# Fitting a minibinder to NADPH-dependent 7-cyano-7-deazaguanine reductase

A phenylalanine stands out from the first helix of NADPH-dependent 7-cyano-7-deazaguanine reductase, an oily ring in a stretch crowded with lysines and glutamates. Our 77-residue minibinder lays two helices around it, while the turn between them reaches toward the target's loops. All structures and binding outcomes here are computed rather than measured.

Target sequence: MNLEEFKKKEELFREELKKLKKEKEIIKKDILLAVDYEYKGRDIVIEIVQPEFTSLCPLTGLPDFAQIKINYIPDEKIIELKSLKYYLVQYRNVGIFYESLVNKILEDLVSILQPKYMEVICEFTPRGGIKTTVKATYKKEVKNA

Starting binder: HNPYSQAYLRRRLRMLEQMIRMADGLIDDAQELLRDFYRNGAYRRTRRRARLILRLVQQYRRQLRRDRREVLRLMRQ

That ring is the target's F13, surrounded by binder residues L26, I53, L56, V57 and Y60. Each mutant is built from and compared with the working design, the best binder so far. Mutations always refer to the binder.

## 1. A30V and T46D

With A30V and T46D in place, the target is predicted to be engaged about as well as before. On the binder's first helix, valine keeps alanine's contact with target L17. On the second, aspartate still meets target L20 but brings a negative charge near target E23. Neither mutation is kept.

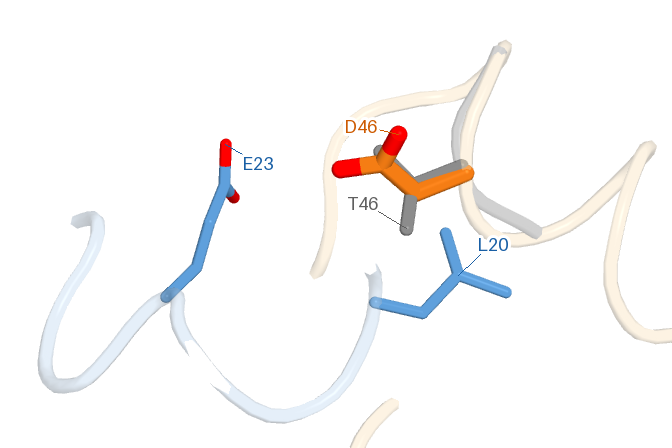
T46D beside target L20 and E23, with the old side chain gray, the new one orange and target residues blue. Only one of the repeated predictions is pictured each time, with dashes for its possible hydrogen bonds; the text follows the consensus of the predictions, so the two can differ.

## 2. A30R

For A30R, the predicted outcome is a large loss of affinity. The small alanine sits against target L17, whereas the mutant cannot be placed reliably. Arginine is probably too bulky and charged for this hydrophobic spot, and A30 stays.

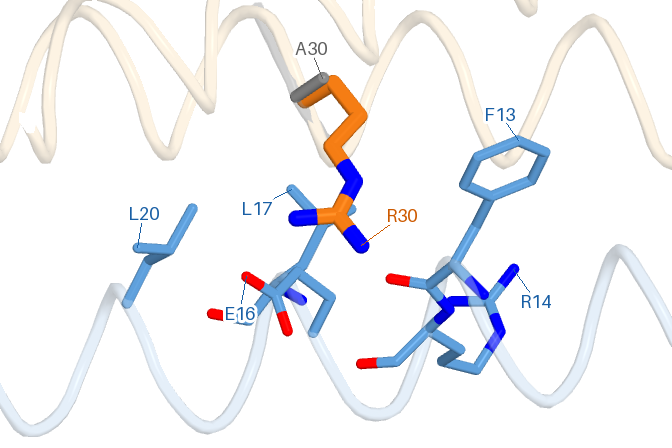
A30R laid onto the earlier design's pose, with target F13, L17 and L20.

## 3. Y38E and Y60F

Y38E with Y60F roughly retains the working design's predicted affinity. At the end of the first helix, position 38 keeps target F97 but loses P58. On the second, F60 gives up tyrosine's hydrogen bond to target K9 and adds contact with target F6. The hydroxyl may be dispensable, though the mutations could offset each other. Both tyrosines stay.

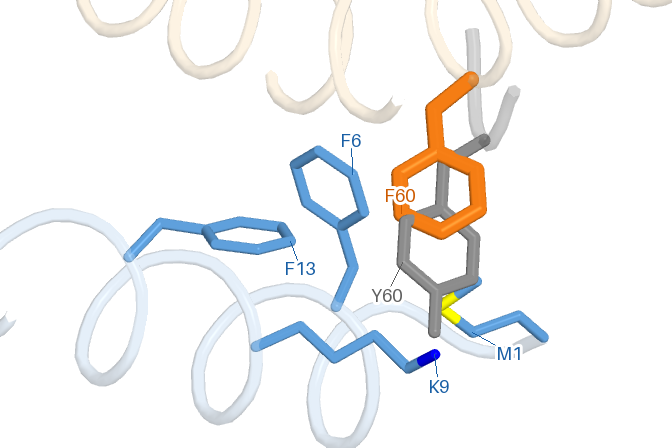
Y60F among target M1, F6, K9 and F13.

## 4. D36Q

D36Q makes little difference to modelled complex formation. Late in the first helix, a salt bridge to target K24 gives way to a glancing contact with target K21. That bridge seems to contribute little here, and the working design is unchanged.

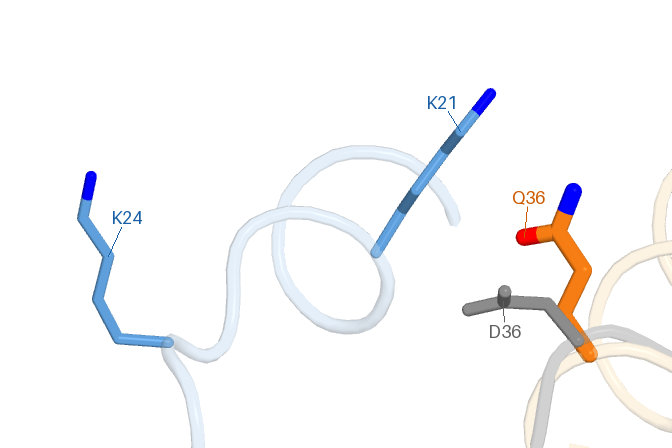
D36Q with target K21 and K24.

## 5. L26E and A30T

L26E with A30T is predicted to bind far more loosely than the working design. Binder L26 normally lies against target E10, F13 and R14, and A30 against L17, but this mutant has no dependable pose. A carboxylate beside E10 and the F13 ring is a plausible cause, although threonine may share the blame. Both are dropped.

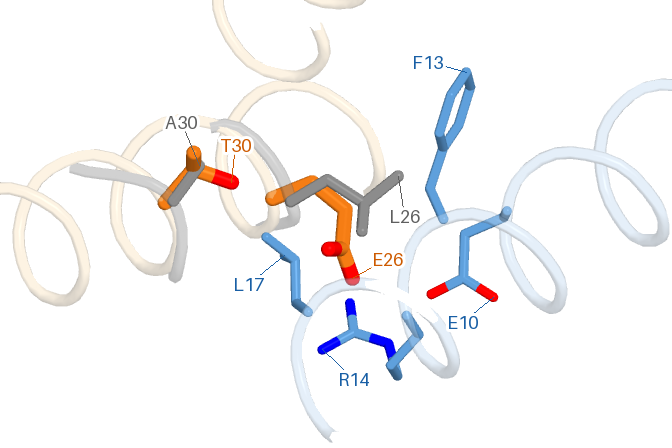
L26E and A30T laid onto the earlier design's pose, with target E10, F13, R14 and L17.

## 6. M19L and T46V

The M19L and T46V mutant is a weaker predicted binder than the working design. Beforehand, binder M19 touches target L3 and F6, and T46 touches target L20. The mutant's placement is too uncertain for contacts to explain the loss, and it is set aside.

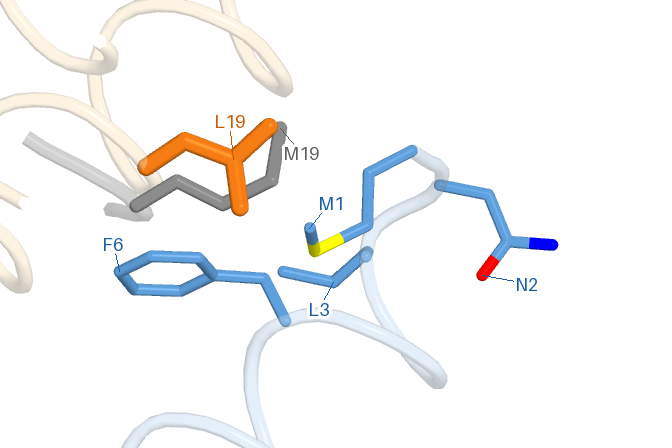
M19L with target M1, N2, L3 and F6.

## 7. A42F and V57T

With A42F and V57T, computed engagement stays about level. In the binder's loop, F42 turns faint contacts into packing against target P58 and G95, plus a backbone hydrogen bond to G95. On the second helix, T57 only grazes target F13, and Y60 loses that ring too. A gain and a loss may be cancelling, and neither mutation is kept.

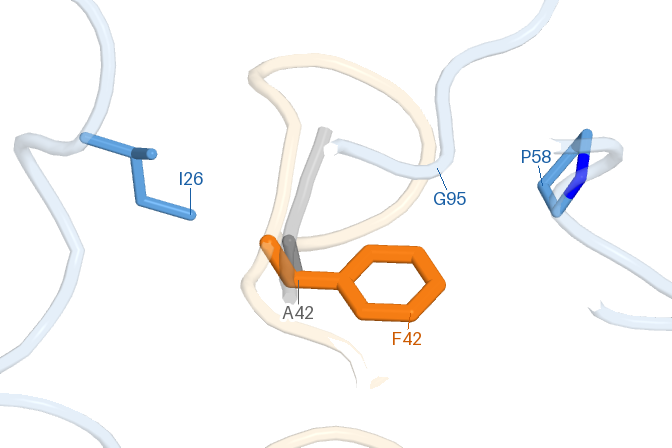
A42F with target I26, P58 and G95.

## 8. R47I

For R47I, the prediction is a large gain of affinity. Early in the second helix, arginine only brushes target P58 and G95, while isoleucine settles against G95. This uncharged patch probably suits a compact hydrophobic side chain. Binder T46 also gains a hydrogen bond to target E23, but that bond appears in mutants 3, 4 and 7 without a net benefit. R47I joins the working design.

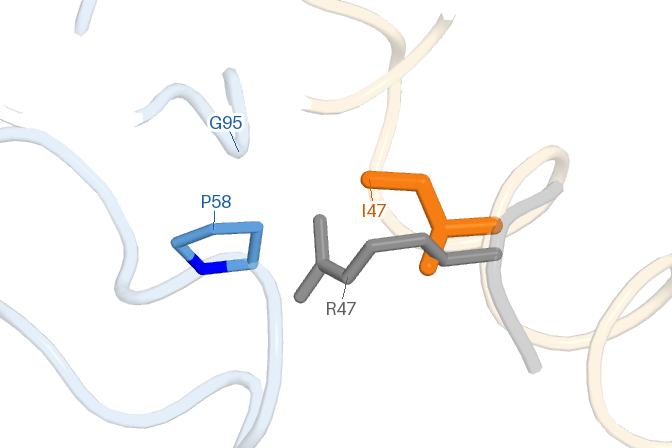
R47I beside target P58 and G95.

## 9. M15E and R44V

M15E with R44V greatly improves predicted affinity over the working design. On the first helix, E15 makes fuller contact with target L3 than methionine does, and nearby binder R12 gains a hydrogen bond to the backbone of target M1. At the start of the second helix, V44 keeps target L56 and adds G61, losing a backbone hydrogen bond to N93. Either mutation could drive the gain, and both carry forward.

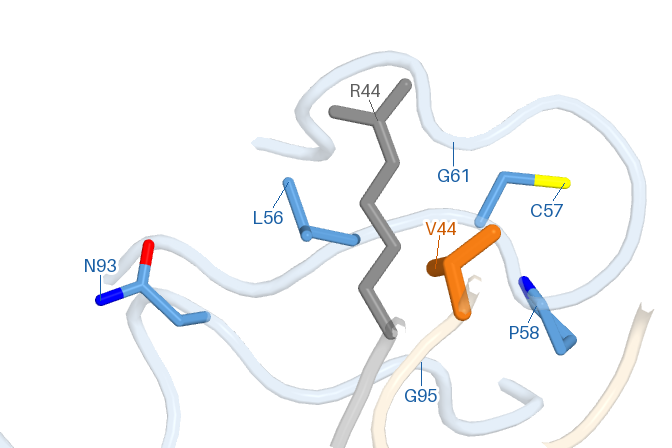
R44V with target L56, G61 and N93.

## 10. R39M and I47K

R39M and I47K bring a large loss in modelled complex formation. At the end of the first helix, R39 now forms a salt bridge with target E107, whereas methionine offers a backbone hydrogen bond to S100. I47, by now resting against target P58, becomes a lysine that hydrogen-bonds to the proline's backbone. Losing either the charge pair or the hydrophobic contact could hurt, and both mutations are dropped.

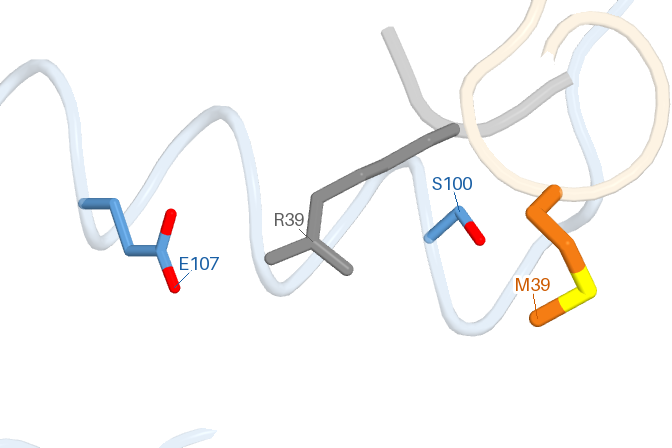
R39M with target S100 and E107.

## 11. M22L and R39I

M22L with R39I is expected to bind more loosely than the working design. On the first helix, leucine keeps target F6 and E10 but lacks methionine's reach to K7. I39 only skims target I96, F97 and S100. The bridge to target E107 is gone again, which suggests it matters, though neither mutant isolates it. M22 and R39 stay.

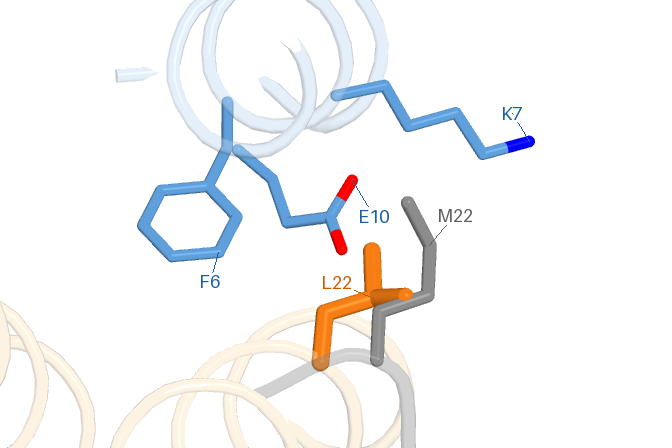
M22L with target F6, K7 and E10.

## 12. Q18I and R51E

Set against the working design, the Q18I and R51E mutant is a far weaker predicted binder. First-helix position 18 touches target L3 either way, while second-helix position 51 loses a faint contact with target L59. Binder L33 and D36 also lose packing around target K24. The charge reversal may be costly, but the local contacts hardly explain so large a drop. Neither is kept.

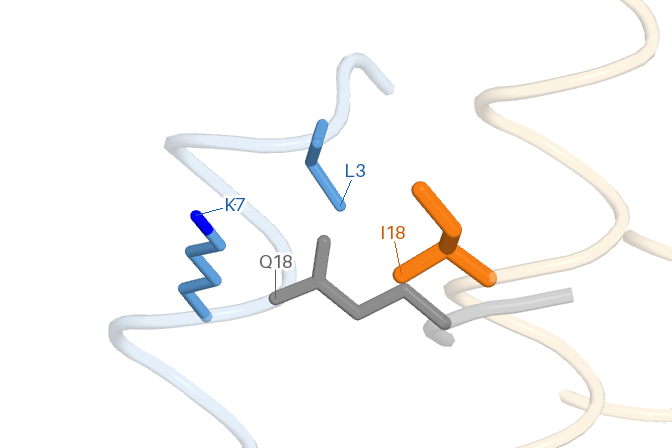
Q18I with target L3 and K7.

## 13. Q18R and T46N

With Q18R and T46N in place, the target is predicted to be engaged better. R18 keeps target L3, despite lying near the like charge of target K7. N46 retains threonine's contact with target L20 and hydrogen bond to E23, while binder Y43 takes over packing against E23. These modest shifts do not reveal which mutation helps, and both enter the working design.

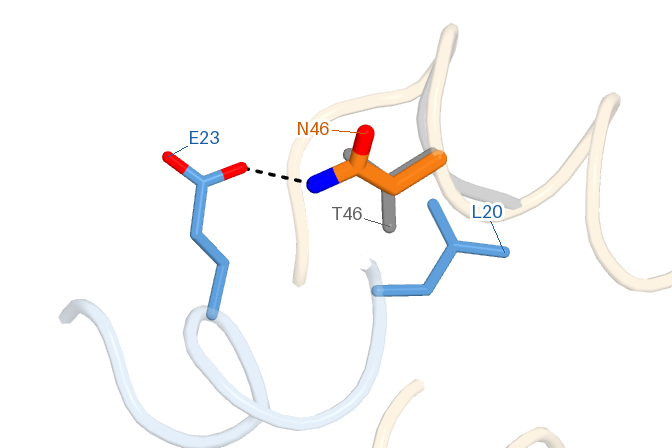
T46N with target L20 and E23.

## 14. V44A and R45K

For V44A with R45K, the predicted outcome is a steep loss of affinity. Alanine forms the backbone hydrogen bond to target N93 but surrenders valine's contacts with L56 and G61. Next door, lysine keeps arginine's charge yet loses its salt bridge to target E23. Side-chain size and shape may matter at both positions, and the pair is dropped.

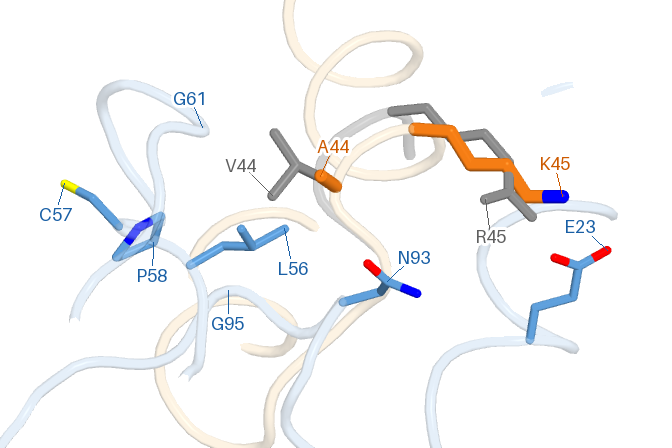
V44A and R45K with target E23, L56, G61 and N93.

## 15. F37M and N46Y

F37M with N46Y sharply diminishes predicted affinity. Near the end of the first helix, F37 leans on target L20 and K24, whereas methionine scarcely reaches L20 and G95. Y46 preserves the L20 contact and the hydrogen bond to target E23. The missing ring at 37 is the likelier cause, though tyrosine's bulk may contribute. Neither is kept.

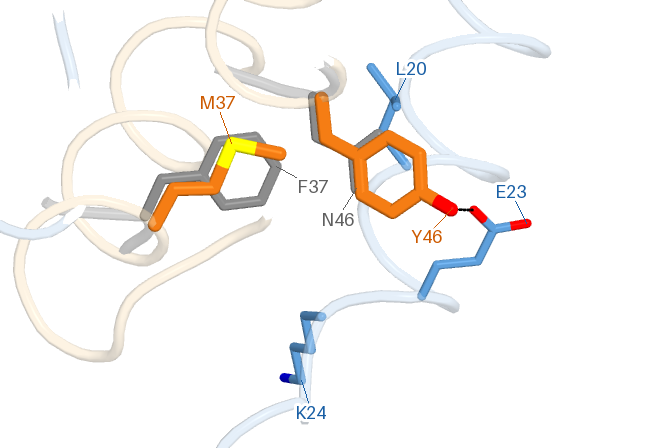
F37M and N46Y with target L20, E23 and K24.

## 16. E15M and R51E

E15M and R51E cause a large loss in modelled complex formation. The restored methionine still meets target L3, E51 has no stable partner, and binder M19 loses target N2. These changes explain little, but R51E also appears in mutant 12, which casts suspicion on the charge reversal. The working design stands.

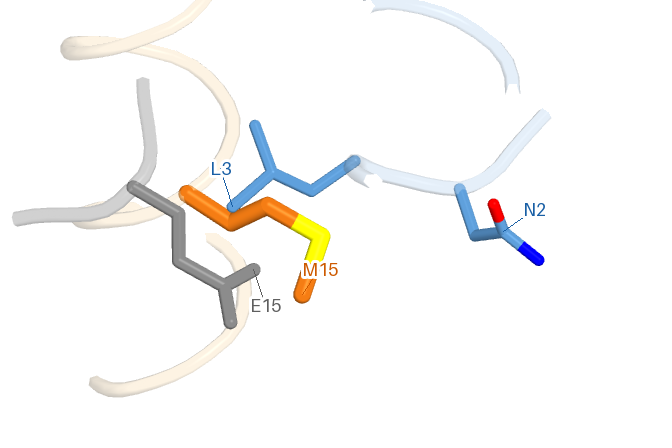
E15M with target N2 and L3.

## What this target wants

The best design overall is mutant 13, which carries M15E, Q18R, R44V, T46N and R47I. It has a confidently modelled interface and is predicted to bind far better than the start.

Final binder: HNPYSQAYLRRRLRELERMIRMADGLIDDAQELLRDFYRNGAYVRNIRRARLILRLVQQYRRQLRRDRREVLRLMRQ

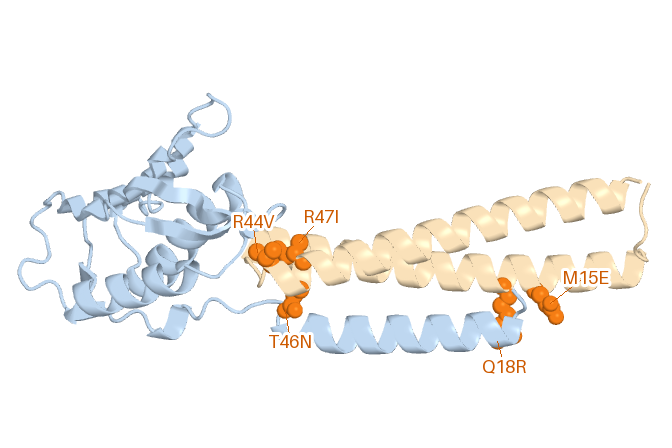
The final complex, with the target pale blue, the binder pale orange and side chains that differ from the start as orange spheres.

The predictions favor a hydrophobic face along the target's L3, F6, F13, L17 and L20. The binder supplies it through M19, M22, L26, L33, F37, I53, L56, V57, L64, an aromatic ring at 60 and a small nonpolar residue at 30.

Against the target's loops, they favor compact, branched hydrophobic side chains at binder positions 47 and probably 44. Only the gain at 47 is isolated by a single mutation. Around the edge, the better-ranked designs pair binder R39 with target E107, and binder R45 and a neutral hydrogen-bonding residue at 46 with target E23.

The predictions argue most directly against arginine at binder positions 30 and 47. With less certainty, since these changes come in pairs, they also discourage glutamate at 26 or 51, lysine at 47, shrinking V44, and giving up F37, R39 or R45.